Engineer: The target is a response regulator transcription factor from a Deltaproteobacteria bacterium, possibly a single domain of it: MMARILVADCSDPEFSTALARVLALKGFGTVGTECNGTEELWLRVLAERPDLLLVDRKNGAEIIERLRATPRRQQVRVLVVDSDRNIDREVPGADGYIQCPAPPNIYVQAVRDALSA

The starting antibody Fv, numbered sequentially along each chain, is: VH: DVQLQESGPSLVKPSQTLSLTCSVTGDSVTRNAWSWIRKFPGNRLEYMGYVSSRGTVYYNPSLKSRISITRDTSKNQYYLDLNSVTTEDTATYYCANPALQYWGQGTLVTVSA VL: DIVLTQSPATLSVTPGNSVSLSCRASQSVYNHLHWYQQKSHESPRLLIKYVSESESGIPSRFRGRGRGTRFRLSINSVETEDFGMYFCQQTNELPLTFGGGTKLEIK

In silico complex, binder last:
């Protein structure tokens, strides 16, 4: 089964591209993106209809609100990627969190976990 | 401070390709998605499509195989090609950012024999 | 495609009076509804995003409300610079679509 993963970490486009490649090698359908904020990300969600988003904290909070406001999009999983080491890291409605930097296998496992929940 | 400017011919003959350029200043064409929109006589607006920060495209199905949106990162420009035009493609063409917040001034393209 | 129907097509008003413009969507767009103004010889200008969020620099006399399929733009105490075309636009689905517009003109 090939899930479609949108790697939309707007804070680090080079890493997002590399991670998209790793996910593709692990059997996921993936699309990496460079984006300038939530508006491009939203257009990509509408166009590509992903099963899961990997997204930075700021864009994650906004995109979750939009997804959850649309009943048919409530099943889209959202993993928040964040470099901030502050304990107050939760984004309401997120399906998981990854503290970056992390090895690629941490991202792959988080994706598998979020899709199987 | 983002600015967009359309350029290209104002007159195109039926069956030809309409080609327009959007020059972007104040942002990089590779750091955002960029859109084309057109306004027909009678004030009907149509979203045509975008090219993403990664170079992937979305095209309105109404334009299907006729539309192509490309970019030249060295010139910080992106382009619209619309093939096989008819008089029904007469419109003012705009380029815009993803939020449709910043628009170019618009360029009127007339399709006439 | 999501069809946005605006009414009335033309609205004549004396400056100082208040007006309300209507936009109806063919299916729910939730809160993904935005309003634009376009004056003669100008590009569209974003006024209100996400139903009710004013863009920077937009006078407070412009107010949006609604949800789902029914939306309104109110202009309290219309000023002479407010005359022109008004469009609603949705971002719930691609293609993005616009309403047919309401022309606000002096009575």

How does it sit?

Analyst: All structures and binding effects here are computed, not measured. The heavy chain meets the target's Glu34, Asn36, Glu39 and Glu40. The light chain covers the target's Trp42 and Leu46 and its stretch from Arg66 to Arg73. Both chains contact the target's Leu43.

Engineer: Take serine in place of heavy-chain Tyr58, asparagine in place of heavy-chain Ala99 and phenylalanine in place of light-chain Leu96. The originals respectively graze the target's Ala47, rest on Glu39 and pack against Leu43.

Analyst: The variant ranks far lower than the start. Phe96 reaches the target's Leu43 and Leu46, but neither new heavy-chain residue holds a contact, and packing on Glu40 is lost. The larger ring may displace the heavy chain.

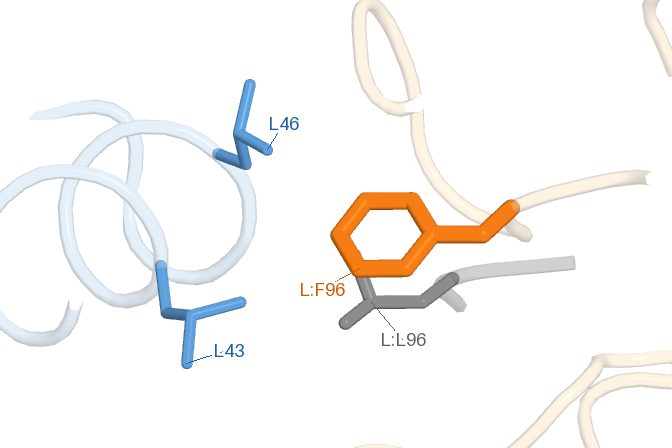
Phenylalanine in place of light-chain Leu96 by the target's Leu43 and Leu46, with old side chain gray, new orange and target residues blue. Each close-up shows one of several predicted models, with close polar atoms joined by dashes; a bond that most other predictions lack is treated as absent in the text.

Engineer: What about that phenylalanine with threonine in place of heavy-chain Ser52 and glycine in place of heavy-chain Ser53? Ser52 skims the target's Glu40 and Arg44; Ser53 hydrogen-bonds to Glu40 and the Glu34 backbone.

Analyst: Predicted binding is greatly reduced. Thr52 and Gly53 make only glancing contact, and the hydrogen bonds vanish. Losing the serine hydroxyl probably hurts, though Phe96 is again a suspect.

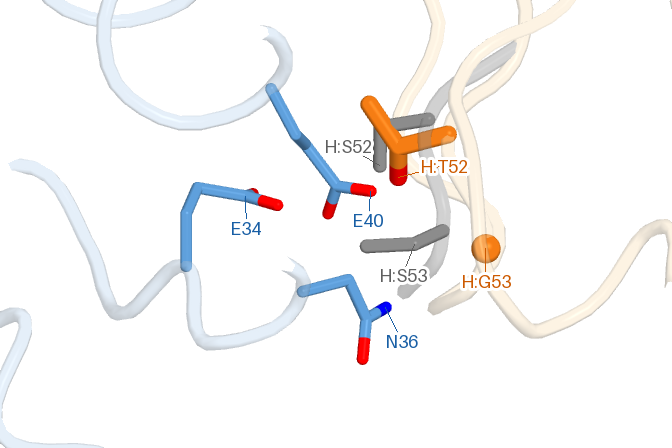
Heavy-chain Thr52 and Gly53 near the target's Glu34, Asn36 and Glu40, with the old binder laid onto the new pose.

Engineer: Next is glycine in place of heavy-chain Asp27, methionine in place of heavy-chain Tyr50 and threonine in place of light-chain Leu96. Asp27 brushes the target's Asn36, Tyr50 lies against Leu43 and Arg44, and Leu96 against Leu43.

Analyst: This is expected to be a weaker binder. Met50 keeps only the target's Leu43, Gly27 and Thr96 hold nothing, and heavy-chain Ser53 loses its bonds to Glu40. Threonine may be too short to cover Leu43.

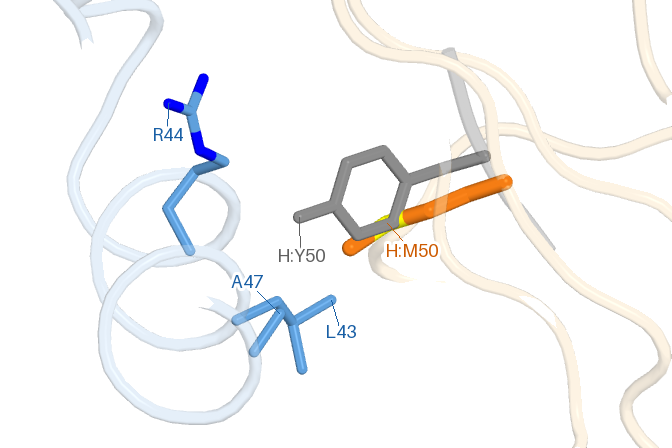
Methionine in place of heavy-chain Tyr50, with the target's Leu43, Arg44 and Ala47.

Engineer: And arginine in place of heavy-chain Thr30, with tyrosine in place of light-chain Leu94? Thr30 grazes the target's Glu34, while Leu94 nestles against Leu46 and Ala47.

Analyst: It ranks far lower, and no reliable pose emerges. Tyrosine could crowd that hydrophobic patch, but there are no dependable contacts to check.

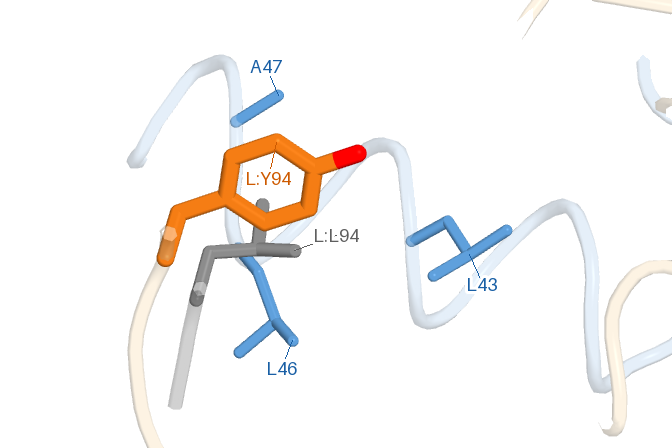
Tyrosine in place of light-chain Leu94, with the target's Leu43, Leu46 and Ala47.

Engineer: Consider valine in place of heavy-chain Asn32, threonine in place of heavy-chain Ala99 and isoleucine in place of light-chain Leu94. The originals contact the target's Asn36, Glu39 and the Leu46–Ala47 patch, respectively.

Analyst: The combination is computed to be unfavorable. Thr99 and Ile94 preserve those contacts, but Val32 hardly reaches the target, and heavy-chain Pro98 leaves Glu39 and Glu40. These beta-branched side chains may shift the loops.

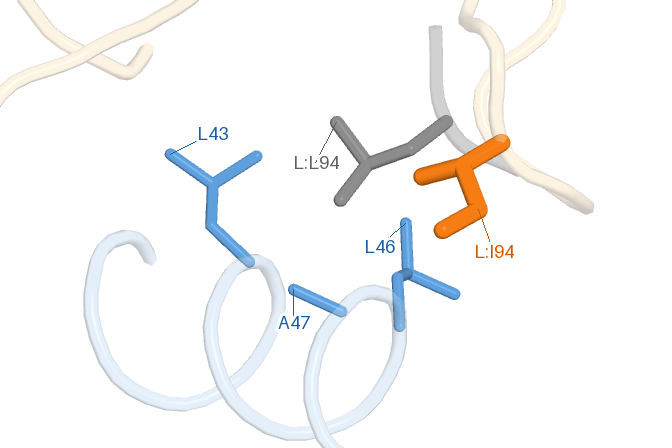
Isoleucine in place of light-chain Leu94, with the target's Leu43, Leu46 and Ala47.

Engineer: How about lysine in place of heavy-chain Thr56 and alanine in place of heavy-chain Pro98? Thr56 skims the target's Arg44 and Glu48; Pro98 packs against Glu39 and Glu40.

Analyst: This variant ranks higher and becomes the incumbent, so both mutations carry forward. Lys56 only brushes the target's Arg44, and Ala98 its Glu40 and Leu43, so contacts don't explain the gain. Positive charge near acidic residues, or a loop freed from proline, might help.

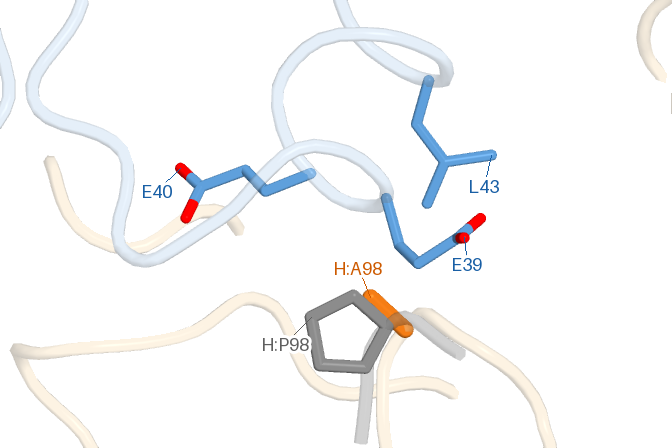
Alanine in place of heavy-chain Pro98, with the target's Glu39, Glu40 and Leu43.

Engineer: Now the light chain gets lysine in place of Asn31, phenylalanine in place of His32 and alanine in place of Asn92. Asn31 has no stable contact, His32 rests on the target's Trp42 and Arg66, and Asn92 hydrogen-bonds to Arg73 through backbone and side chain.

Analyst: Predicted binding is essentially unchanged, and the incumbent stays. Lys31 finds no partner. Phe32 adds the target's Thr70 and light-chain Glu93 pairs with Arg73, but Ala92 keeps only its backbone bond. Gains and losses may cancel.

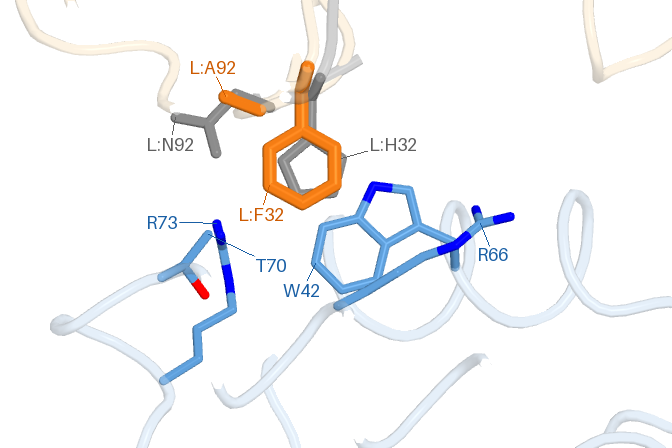
Light-chain Phe32 and Ala92 with the target's Trp42, Arg66, Thr70 and Arg73.

Engineer: Suppose the same lysine and phenylalanine come with histidine in place of light-chain Asn92, the partner of the target's Arg73.

Analyst: That is predicted to bind better, and all three mutations enter the incumbent. His92 makes both bonds to the target's Arg73 and packs on Thr70. Lys31 now forms a salt bridge with Glu65, and both it and Phe32 reach Ala69. Only position 92 differs from the previous variant, so histidine outperforms alanine here, probably by combining packing with hydrogen bonding.

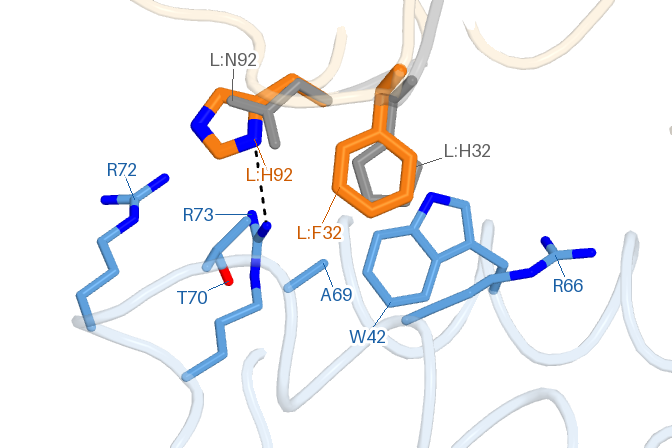
Light-chain His92 and Phe32 with the target's Trp42, Arg66, Ala69, Thr70, Arg72 and Arg73.

Engineer: What of arginine in place of light-chain Tyr30 and asparagine in place of light-chain Leu96? Tyr30 lies on the target's Thr70 and Pro71, and Leu96 on Leu43.

Analyst: It ranks far below the incumbent, without a trustworthy pose. Arginine near the target's arginines and a polar amide against Leu43 are both plausible causes.

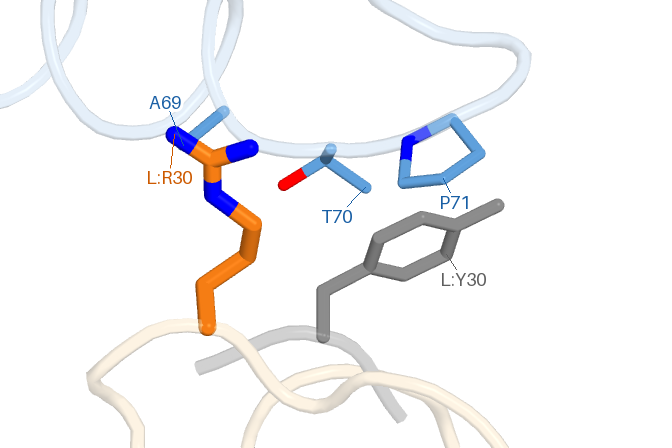
Arginine in place of light-chain Tyr30, with the target's Ala69, Thr70 and Pro71.

Engineer: Take phenylalanine in place of both heavy-chain Ala99, which touches the target's Glu39, and light-chain Tyr30, on Thr70 and Pro71.

Analyst: Predicted binding is reduced. Both rings retain the old contacts, leaving the drop unexplained. Bulk beside the target's Glu39 or the missing tyrosine hydroxyl could matter.

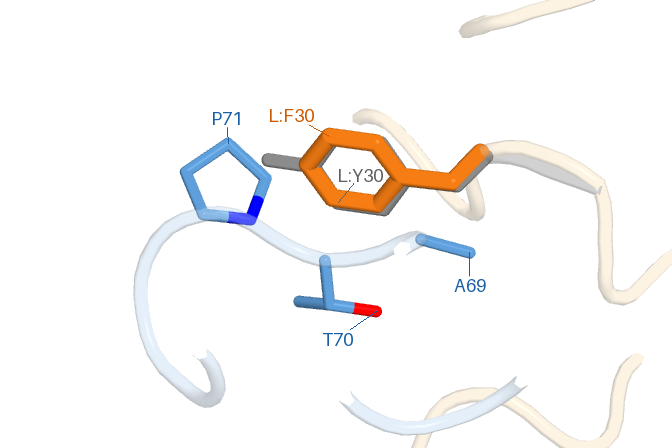
Phenylalanine in place of light-chain Tyr30, with the target's Ala69, Thr70 and Pro71.

Engineer: And asparagine in place of heavy-chain Tyr50, which packs on the target's Leu43, with isoleucine in place of that same light-chain Tyr30?

Analyst: A much weaker binder is expected. Asn50 scarcely meets the target's Leu43, Ile30 trades Pro71 for Ala69, and light-chain His92 loses its side-chain bond to Arg73. A flat ring may suit the proline better.

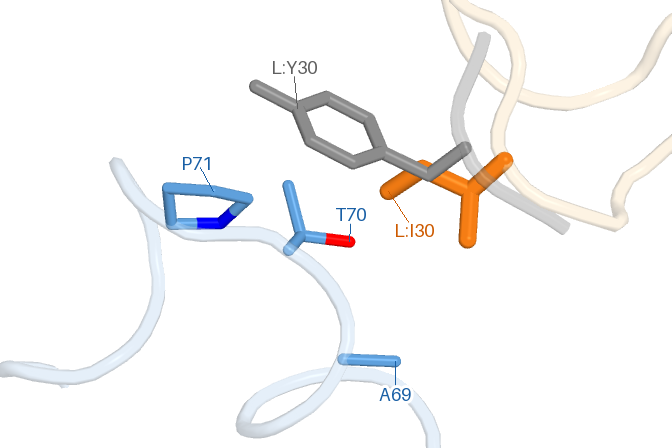
Isoleucine in place of light-chain Tyr30, with the target's Ala69, Thr70 and Pro71.

Engineer: Here is serine in place of heavy-chain Asn32, light-chain Lys31 and light-chain Thr91, plus histidine in place of light-chain Phe32. Asn32 now grazes the target's Glu40, Lys31 pairs with Glu65, Thr91's backbone bonds to Trp42, and Phe32 spans Trp42, Arg66, Ala69 and Thr70.

Analyst: This is computed to be strongly unfavorable. Heavy-chain Ser32 stays peripheral and Ser91 keeps the backbone bond, but Ser31 loses contact and His32 retains only the target's Trp42. The lost salt bridge and packing are the likely cost.

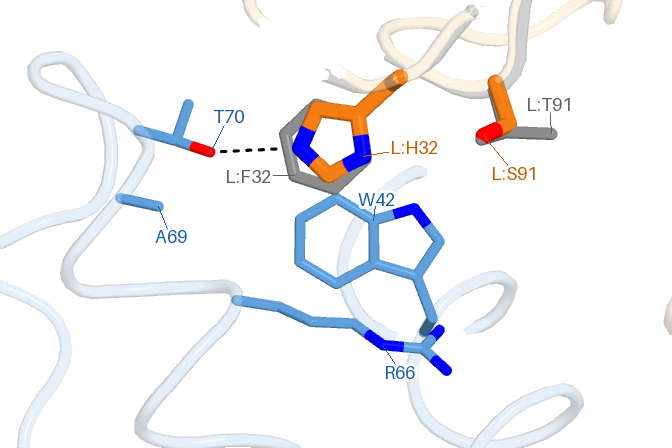
Light-chain His32 and Ser91 with the target's Trp42, Arg66, Ala69 and Thr70.

Engineer: What about aspartate in place of heavy-chain Asn32, glutamine in place of light-chain Glu53 and serine in place of light-chain Thr91? Asn32 skims the target's Glu40, Glu53 has no steady partner, and Thr91 bonds to Trp42.

Analyst: It ranks about level, so the incumbent remains. Asp32 brings like charge near the target's Glu40, and Gln53 stays unengaged. Ser91 still bonds to Trp42 through its backbone, which presumably makes threonine's methyl dispensable.

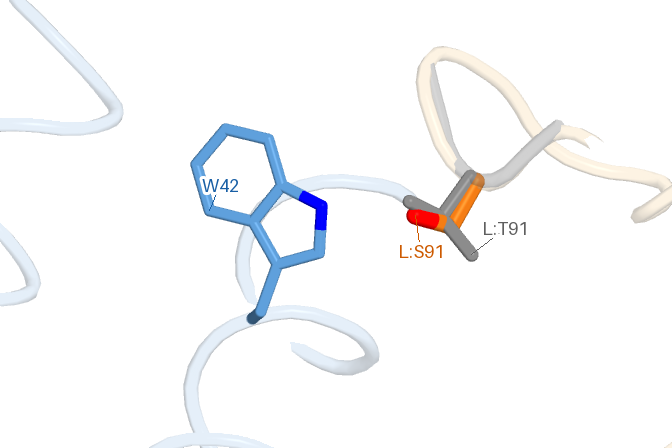
Serine in place of light-chain Thr91, with the target's Trp42.

Engineer: Consider glutamate in place of heavy-chain Asn32, and aspartate in place of both heavy-chain Arg54 and light-chain Leu96. Asn32 borders the target's Glu40, Arg54 now forms a salt bridge with Glu34, and Leu96 covers Leu43.

Analyst: The variant is predicted to bind far worse, and its pose is uncertain. The acids probably repel the target's glutamates and leave a charge against Leu43.

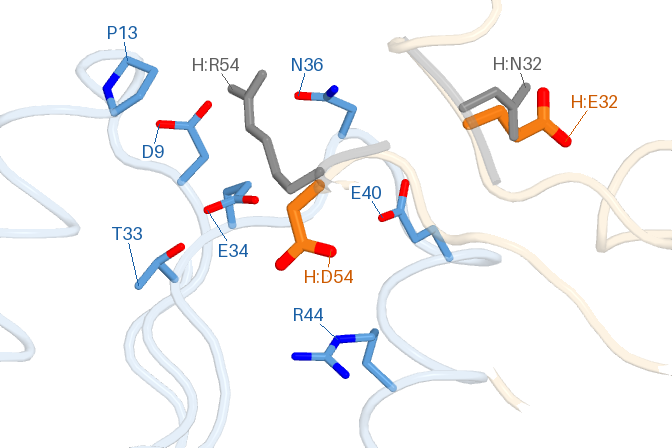
Heavy-chain Asp54 and Glu32, laid onto the earlier pose, with target residues including Glu34, Asn36 and Glu40.

Engineer: Take heavy-chain aspartate in place of Asn32, asparagine in place of Tyr50 and glycine in place of Ala99, with serine in place of light-chain Thr91. The originals respectively graze the target's Glu40, pack on Leu43, touch Glu39 and bond to Trp42.

Analyst: Predicted binding is improved, making this the incumbent. Ser91 keeps its bond, while the new heavy-chain residues touch only lightly. Heavy-chain Ser52 gains a hydrogen bond to the target's Glu34, and Lys56 one to the Val31 backbone. Smaller side chains may let that loop settle, though no mutation is isolated. Asn50's presence also suggests Ile30 was the larger liability when those two were paired.

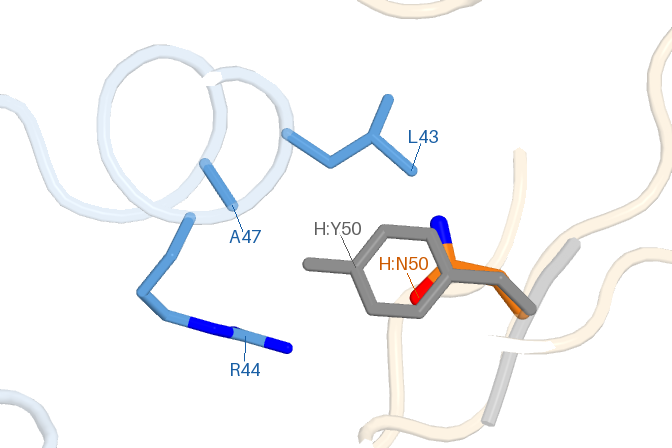
Asparagine in place of heavy-chain Tyr50, with the target's Leu43, Arg44 and Ala47.

Engineer: Which design is best overall?

Analyst: This last one, which ranks far higher than the start and has a confidently predicted interface: VH: DVQLQESGPSLVKPSQTLSLTCSVTGDSVTRDAWSWIRKFPGNRLEYMGNVSSRGKVYYNPSLKSRISITRDTSKNQYYLDLNSVTTEDTATYYCANAGLQYWGQGTLVTVSA VL: DIVLTQSPATLSVTPGNSVSLSCRASQSVYKFLHWYQQKSHESPRLLIKYVSESESGIPSRFRGRGRGTRFRLSINSVETEDFGMYFCQQSHELPLTFGGGTKLEIK

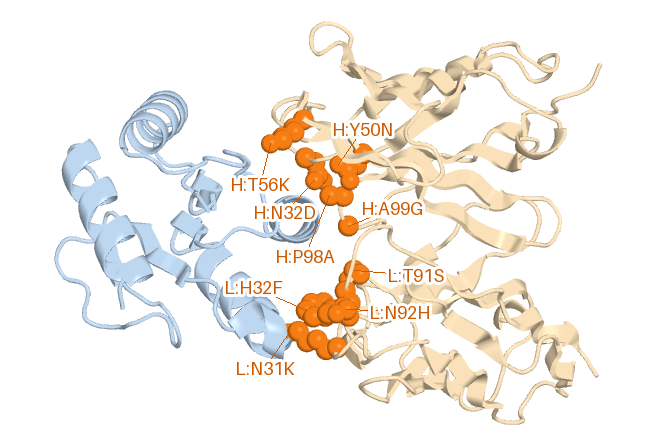
The final complex, target pale blue and binder pale orange, with side chains that differ from the start as orange spheres.

Engineer: What does this target want from a binder?

Analyst: The predictions favor hydrogen-bond donors and positive charge along its acidic side. Heavy-chain Ser52 and Ser53 bond to the target's Glu34, Asn36 and Glu40, Arg54 engages Thr33, and Lys56 pairs with Glu48 in the final model. Small residues are favored at heavy-chain 98 and 99, beside the target's Glu39 and Glu40.

On the light chain, they favor Leu94 and Leu96 over the target's Leu43, Leu46 and Ala47, Tyr30 on Pro71, Lys31 opposite Glu65, and Phe32 against Trp42 and Arg66. His92 bonds to the target's Arg73, and the backbone at light-chain 91 to Trp42.

They argue against replacing light-chain Tyr30, Leu94 or Leu96, removing heavy-chain Ser53's hydroxyl, enlarging heavy-chain 99, or piling acids against the target's glutamates. Each warning comes from combined mutations, so individual blame remains an inference.